Mutations in a minibinder against a bacterial serine aminopeptidase S33 domain-containing protein

The site on this bacterial serine aminopeptidase S33 domain-containing protein combines a helix rich in aromatic residues, loops with exposed backbone groups and a cluster of arginines. A binder must cover nonpolar surface while finding partners for the polar groups nearby. All structures and outcomes here are computed, and none is measured.

Target sequence: MTIGKPFNRPLLAAFLLMTPHGNVMAAEPDTLEETVCGALKEPFVFWTWSRLAGKPDPAAAKRIPNAEALEHKTQDGRLLRGYRLKSLLAETRGTVLVAQGNAMLADQVLPELALLAQAGLEVYVFDYRGYGQSEGRRRLKAMVSDYRELAERIRAASAGPHHLYGISFGGIVLLNVVGSGIAFDRAVIDSTPARLSSFGCPERYDPIVNLPQDARRFLFVAGGRDSVVPLRMSQALIDLARARGGRIELQPDYAHPFMDTDYAIHRARFERIRDFLAGSERGDALKSQ

Starting binder, the initial reference: MKTKEELLPNIEELSYDEIREKITDFALENLTGDNGKDLLREAYSDDNGEPDLSEEEIQEIYDIINSDREKDGPGWIFLRKLVDSFPLM

Folding the sequences together gives this model.
Amino acid sequence: MTIGKPFNRPLLAAFLLMTPHGNVMAAEPDTLEETVCGALKEPFVFWTWSRLAGKPDPAAAKRIPNAEALEHKTQDGRLLRGYRLKSLLAETRGTVLVAQGNAMLADQVLPELALLAQAGLEVYVFDYRGYGQSEGRRRLKAMVSDYRELAERIRAASAGPHHLYGISFGGIVLLNVVGSGIAFDRAVIDSTPARLSSFGCPERYDPIVNLPQDARRFLFVAGGRDSVVPLRMSQALIDLARARGGRIELQPDYAHPFMDTDYAIHRARFERIRDFLAGSERGDALKSQ
Amino acid sequence: MKTKEELLPNIEELSYDEIREKITDFALENLTGDNGKDLLREAYSDDNGEPDLSEEEIQEIYDIINSDREKDGPGWIFLRKLVDSFPLM
């Protein structure tokens, strides 16, 4: 059991071969910072993506006039840090809780969210647990719990409406929040894979399992040029959402969110999202089918 | 060490497989440097709680990764399987 052995050690092989229903998950369901997708791969992957996300730049956020730094202490004592973009309209059109991709920090996505505040939305975005300025261990179960808490806090602090905007990995988080029973008014899910169970996570965390039977308050966005989350990974979720009355913005020229190099595509995509979230008519997208 | 922007320029021009190759190279570069074992501890242990993996297990992973630092070596293949096991998003 010694130094320099090739990759065939039983312990590591067993971890890499863990099924979606691994015993580790079943043994500790009530601990927020336990892994649910495997003790080897879940910490590694989130660590890798947190390093790709890089270091926080709060000075850049301070240069945004309507941005305000926020903190949230989680039920298990972790301090999450993020931002509120104040609405630039006197009459608010509600709030939007944003869950970004798993290789992004709040200060990096904040400039992309400006159109939402210009349209009258109060925007909330936080560094995920263990990313940037937020404390704690990077765990899927904990992140879902964190976003339930954030959604509840925002709902308690304002009259609404209260919207959700899940980007890529953030769609996984927010669909799990919705599936747990958290109330919301409209939700945008952009470029989210249908399943994590194909990667060894329990089926209960799959976005497709958490989609409400009535999806009329949803807009689903996906792109034919997305090499990060190829359309084949999202298609089943999109098909189910369509069958459940959801609105679909599936465009062959869209890449992964914020990675459209053609500015006209980027603008059209984000304006569609803005209009859905900040739309004046309840169910405008439902009526205009 | 490369930033995200240096690693994945013009990401829409990259295939799914090319993106995962670059992320695997990134992980390998991080974990084969002087701080590689400390970075593994950060990934698998918390500051105050029980670690996800023992020091012996951390050492075993580190030794696999550092046994052959070349692309397509055992360390790179081990990391590629981990990268493939959970979507980048």

Each step mutates the reference, the best design so far.

Step 1 introduces L53E in a binder loop, and binding is expected to decrease relative to the reference. L53 has no stable target contact, and the glutamate only grazes target N8. The neighboring binder residue D52 loses its salt bridges to target R137 and R139, which may explain the decline. The mutation is dropped.

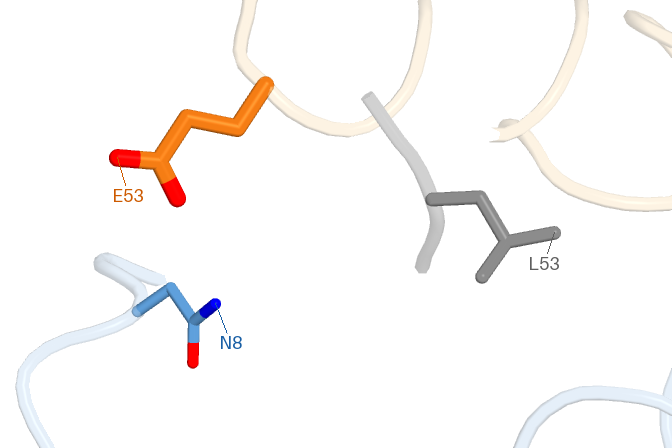
L53E near target N8, with the old binder overlaid on the new pose, the old side chain gray, the new one orange and target residues blue. Here and below, any dashes link polar atoms that lie close in one sampled model; a bond that most other predictions lack is treated as absent in the text.

Step 2 combines R80K in helix 4 with M89G at the C-terminus, and this variant is predicted to bind more favorably than the reference. Neither residue at position 80 holds a target contact. G89 gives up the methionine's packing against target S168, F169, I172, P193 and V229, but keeps backbone hydrogen bonds to N102 and S168 and adds one to F169. Glycine's flexibility may help the terminus reach these partners, although neither mutation is tested alone. Both enter the reference.

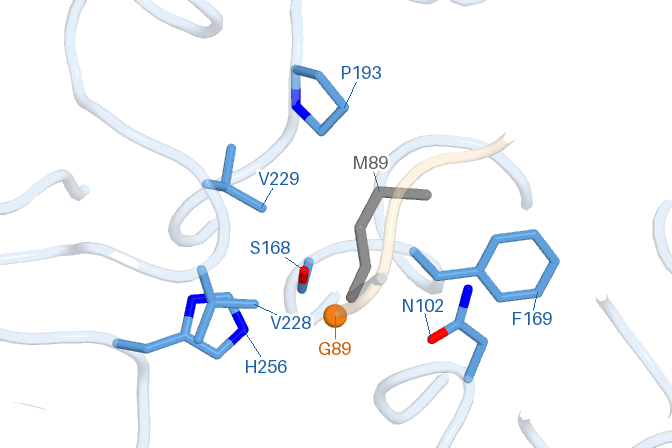
M89G with target residues including N102, S168 and F169.

Step 3 pairs L31I in helix 1 with E57W in helix 3, and the variant is predicted to bind worse than the reference. I31 packs against target F44 and W47, as the leucine does. W57 reaches target I3, L12 and L16 from a previously unengaged position. Meanwhile, binder E42 loses its salt bridge to target R51, and binder F78 and L82 leave target L40. These losses may outweigh the new packing, and the pair is discarded.

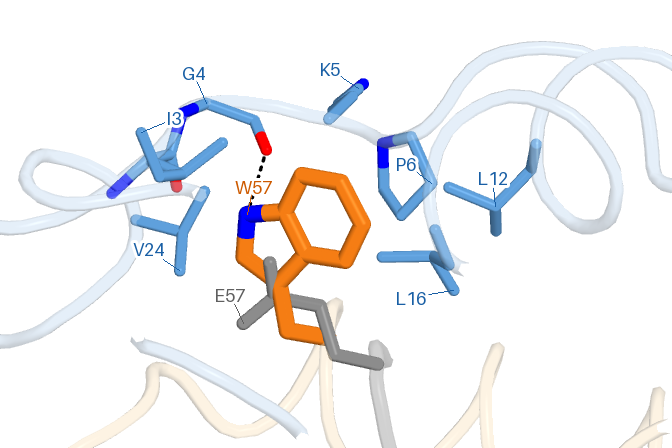
E57W with target residues including I3, L12 and L16.

With E50W in a loop and S85F in helix 4, step 4 is expected to reduce binding sharply. Position 50 keeps its backbone hydrogen bond to target R137. S85 rests against target K41, whereas F85 also meets C37, E42, V45, F199 and C201. Binder F78 loses target L40, and binder E42 loses a backbone hydrogen bond to target R138. The ring at 85 may crowd the interface, but its effect cannot be separated from that of W50. Neither is kept.

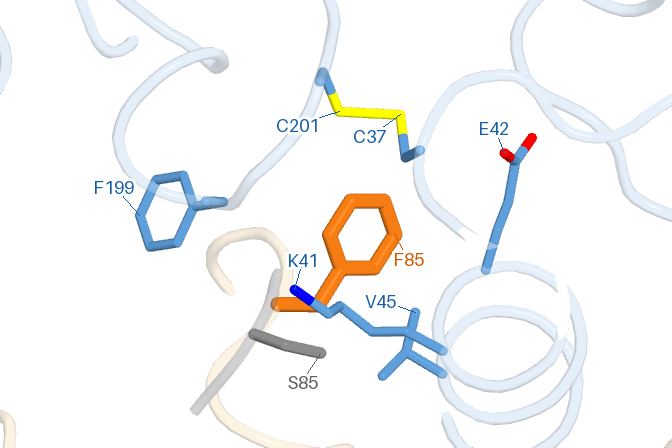
S85F among target C37, K41, E42, V45, F199 and C201.

Step 5 places A27L in helix 1, and the variant is computed to bind more favorably than the reference. The alanine scarcely reaches target F44, while the leucine packs against both F44 and T48, probably filling a gap along this hydrophobic helix. Binder Y44 also gains contact with target F44, and binder P87 forms a backbone hydrogen bond to target W49, although binder L31 leaves target W47. This variant becomes the reference.

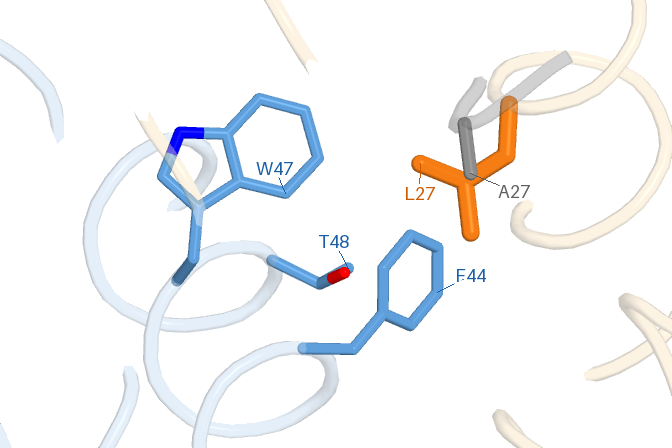
A27L beside target F44, W47 and T48.

Step 6 makes I23M, one helical turn away, and predicted binding is worse than for the reference. I23 packs against target W49 and L52, but the methionine retains only L52. Binder P87 also loses its hydrogen bond to target W49, and binder F86 leaves target F169. The branched isoleucine appears to fit here better than a flexible, unbranched chain, and it stays.

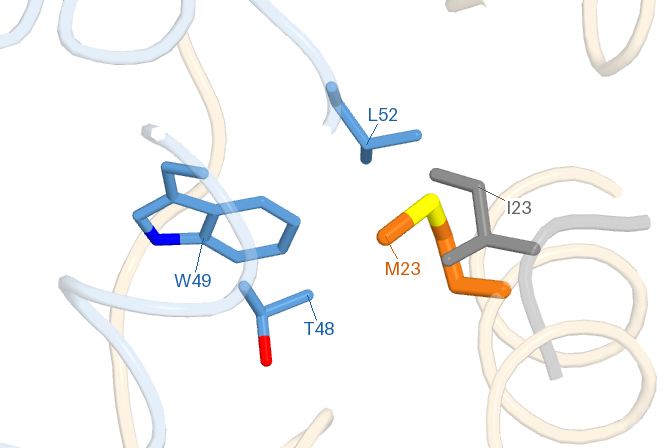
I23M beside target T48, W49 and L52.

After K81E in helix 4, step 7, binding is expected to stay about level with the reference. Neither side chain makes a lasting target contact, which probably explains why the charge reversal matters little. K81 is retained.

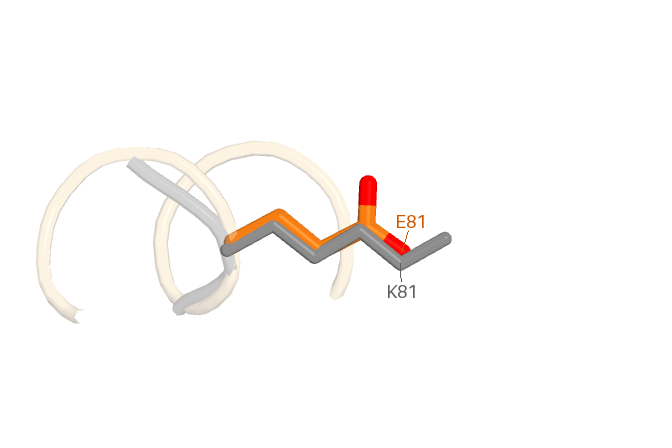
K81E, with no target residue near enough to draw.

Step 8 introduces S15R in the loop before helix 1, and the variant is computed to bind about as favorably as the reference. Serine and arginine both merely brush target S227, so the added charge finds no partner. The reference is unchanged.

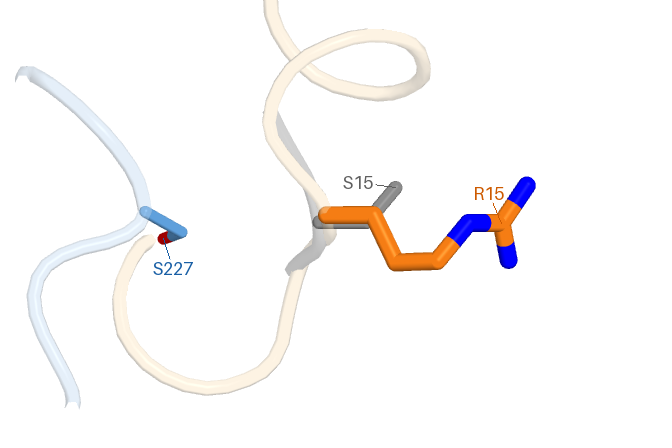
S15R next to target S227.

Step 9 combines L14I in the same loop with L40F in helix 2, and the variant is predicted to bind worse than the reference. Position 14 keeps its backbone hydrogen bond to target S227, and position 40 still packs against target F44. Farther away, binder D47 loses a salt bridge to target R78, and binder P51 loses a backbone hydrogen bond to target R137. The local contacts do not show which mutation is responsible, and both are dropped.

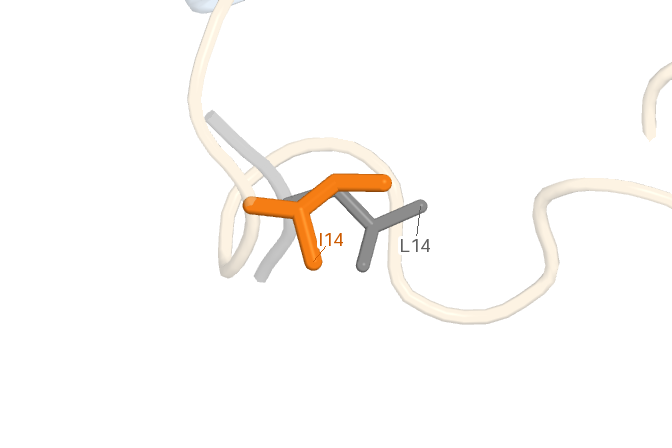
L14I, with no target residue near enough to draw.

Step 10 makes the loop mutation E50K, and expected binding remains roughly that of the reference. Both residues hydrogen-bond to target R137 through the backbone, which plausibly makes side-chain charge unimportant here. The lysine is not adopted.

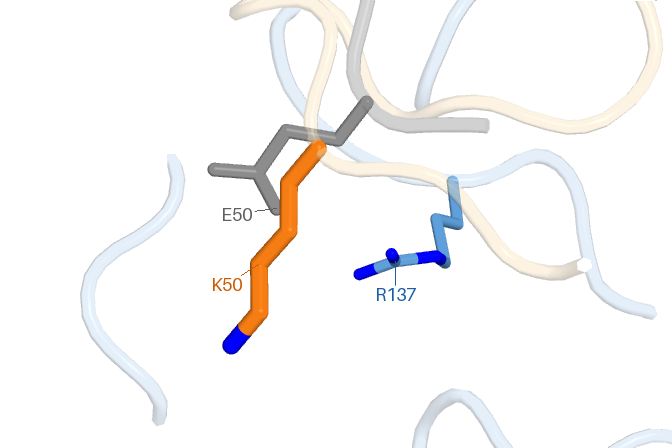
E50K beside target R137.

Step 11 places D52P in that loop, and the variant is computed to bind less favorably than the reference. The aspartate forms salt bridges with target R137 and R139, whereas the uncharged proline barely reaches R139. Binder D47 also loses its hydrogen bond to the backbone of target G136. Removing the charge pairing is the likely cost, perhaps compounded by proline's rigidity. D52 stays.

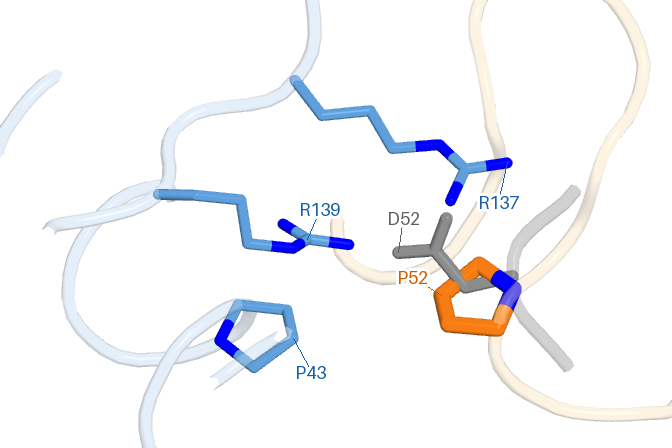
D52P with target P43, R137 and R139.

In step 12, the helix 3 variant E56N is predicted to bind about as well as the reference. Neither residue engages the target steadily, so no evident interaction depends on the charge. E56 is kept.

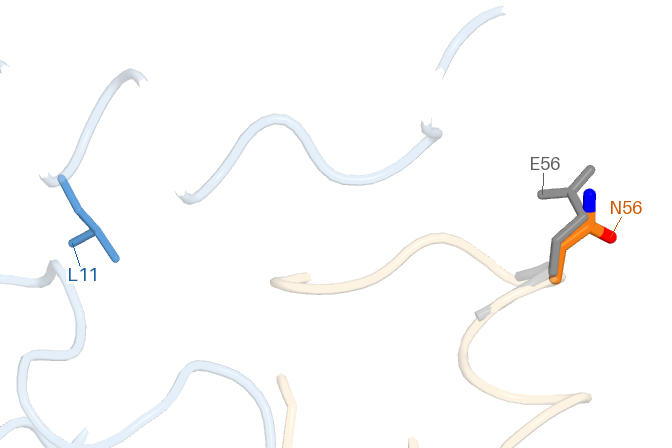
E56N near target L11.

Step 13 pairs E50D with P74E in helix 4, and binding is expected to stay near that of the reference. The shorter acid preserves the backbone hydrogen bond to target R137, and position 74 has no stable target contact in either form. Neither is carried forward.

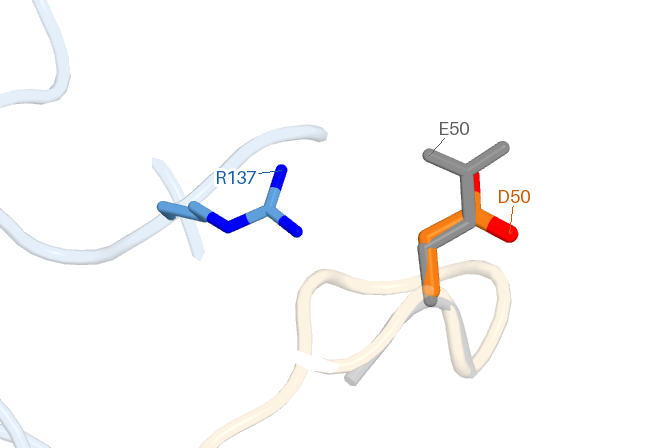
E50D beside target R137.

Step 14 combines E50D with K81E, and the variant is computed to bind about as favorably as the reference. The backbone bond to target R137 persists and position 81 remains unengaged, consistent with the earlier tolerance at both positions. The reference stands.

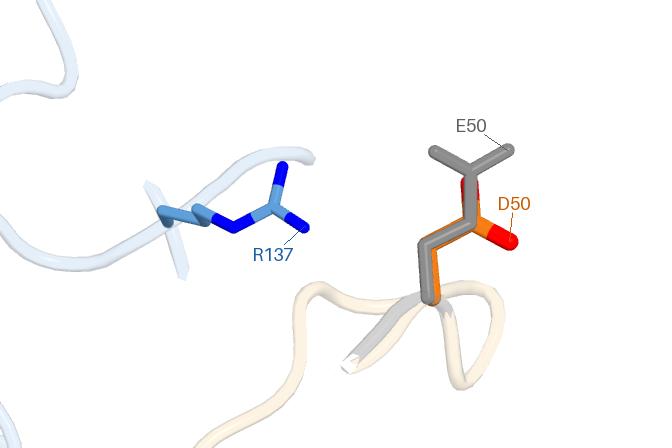
E50D and its target neighbor R137.

Step 15 introduces G89F at the C-terminus, and predicted binding is about equal to that of the reference. The phenylalanine packs against target W49, F169 and I172 but forfeits the glycine's backbone hydrogen bonds to N102, S168 and F169. Binder P87 also loses its bond to target N102. Nonpolar packing appears to offset the lost hydrogen bonds, and G89 is retained.

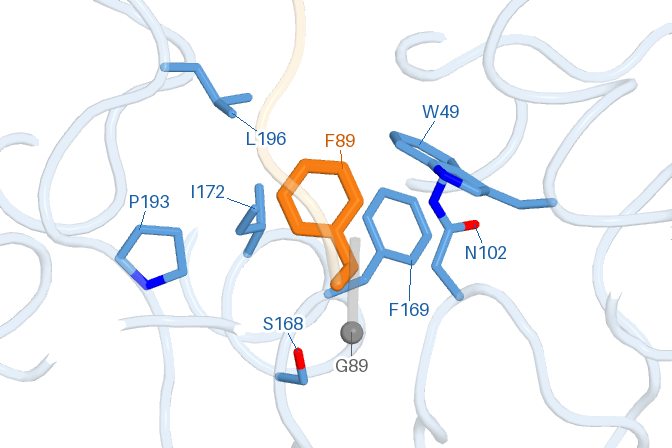
G89F with target residues including W49, N102, F169 and I172.

The best design overall is that of step 5, carrying A27L, R80K and M89G. It is predicted to bind far better than the starting binder, with a confidently modelled interface.

Final binder: MKTKEELLPNIEELSYDEIREKITDFLLENLTGDNGKDLLREAYSDDNGEPDLSEEEIQEIYDIINSDREKDGPGWIFLKKLVDSFPLG

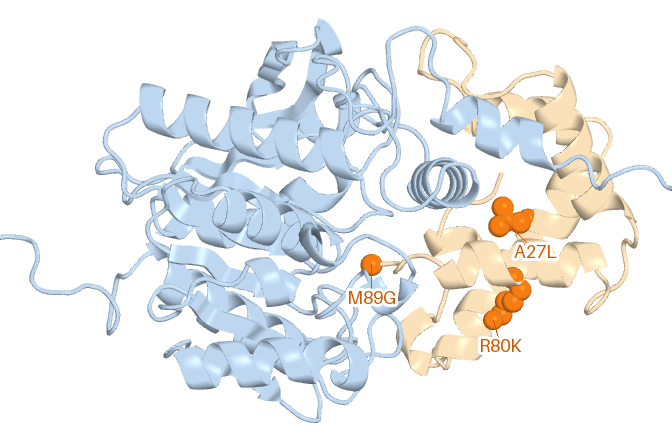
The final complex, with the target pale blue, the binder pale orange and side chains that differ from the start as orange spheres.

For this target, the predictions favor close hydrophobic packing along the helix bearing F44, W47, T48, W49 and L52. The clearest preferences are leucine over alanine at binder position 27 and isoleucine over methionine at 23, with binder L31, L39, L40, Y44, L79 and L82 completing the surface. They also favor an aspartate at binder position 52, facing target R137 and R139, while binder D46 and D47 pair with target R78. At the C-terminus, binder F86, P87 and L88 supply nonpolar contacts, and position 89 accepts either glycine's backbone hydrogen bonds or phenylalanine's packing.

Binder positions 15, 50, 56, 74 and 81 tolerate the charge changes tried, without predicted gain. The predictions disfavor proline at 52 and glutamate at 53, both of which cost the salt bridges to target R137 and R139. They also suggest caution with added aromatic bulk at 40, 50, 57 or 85, although each of those mutations was tested only as part of a pair.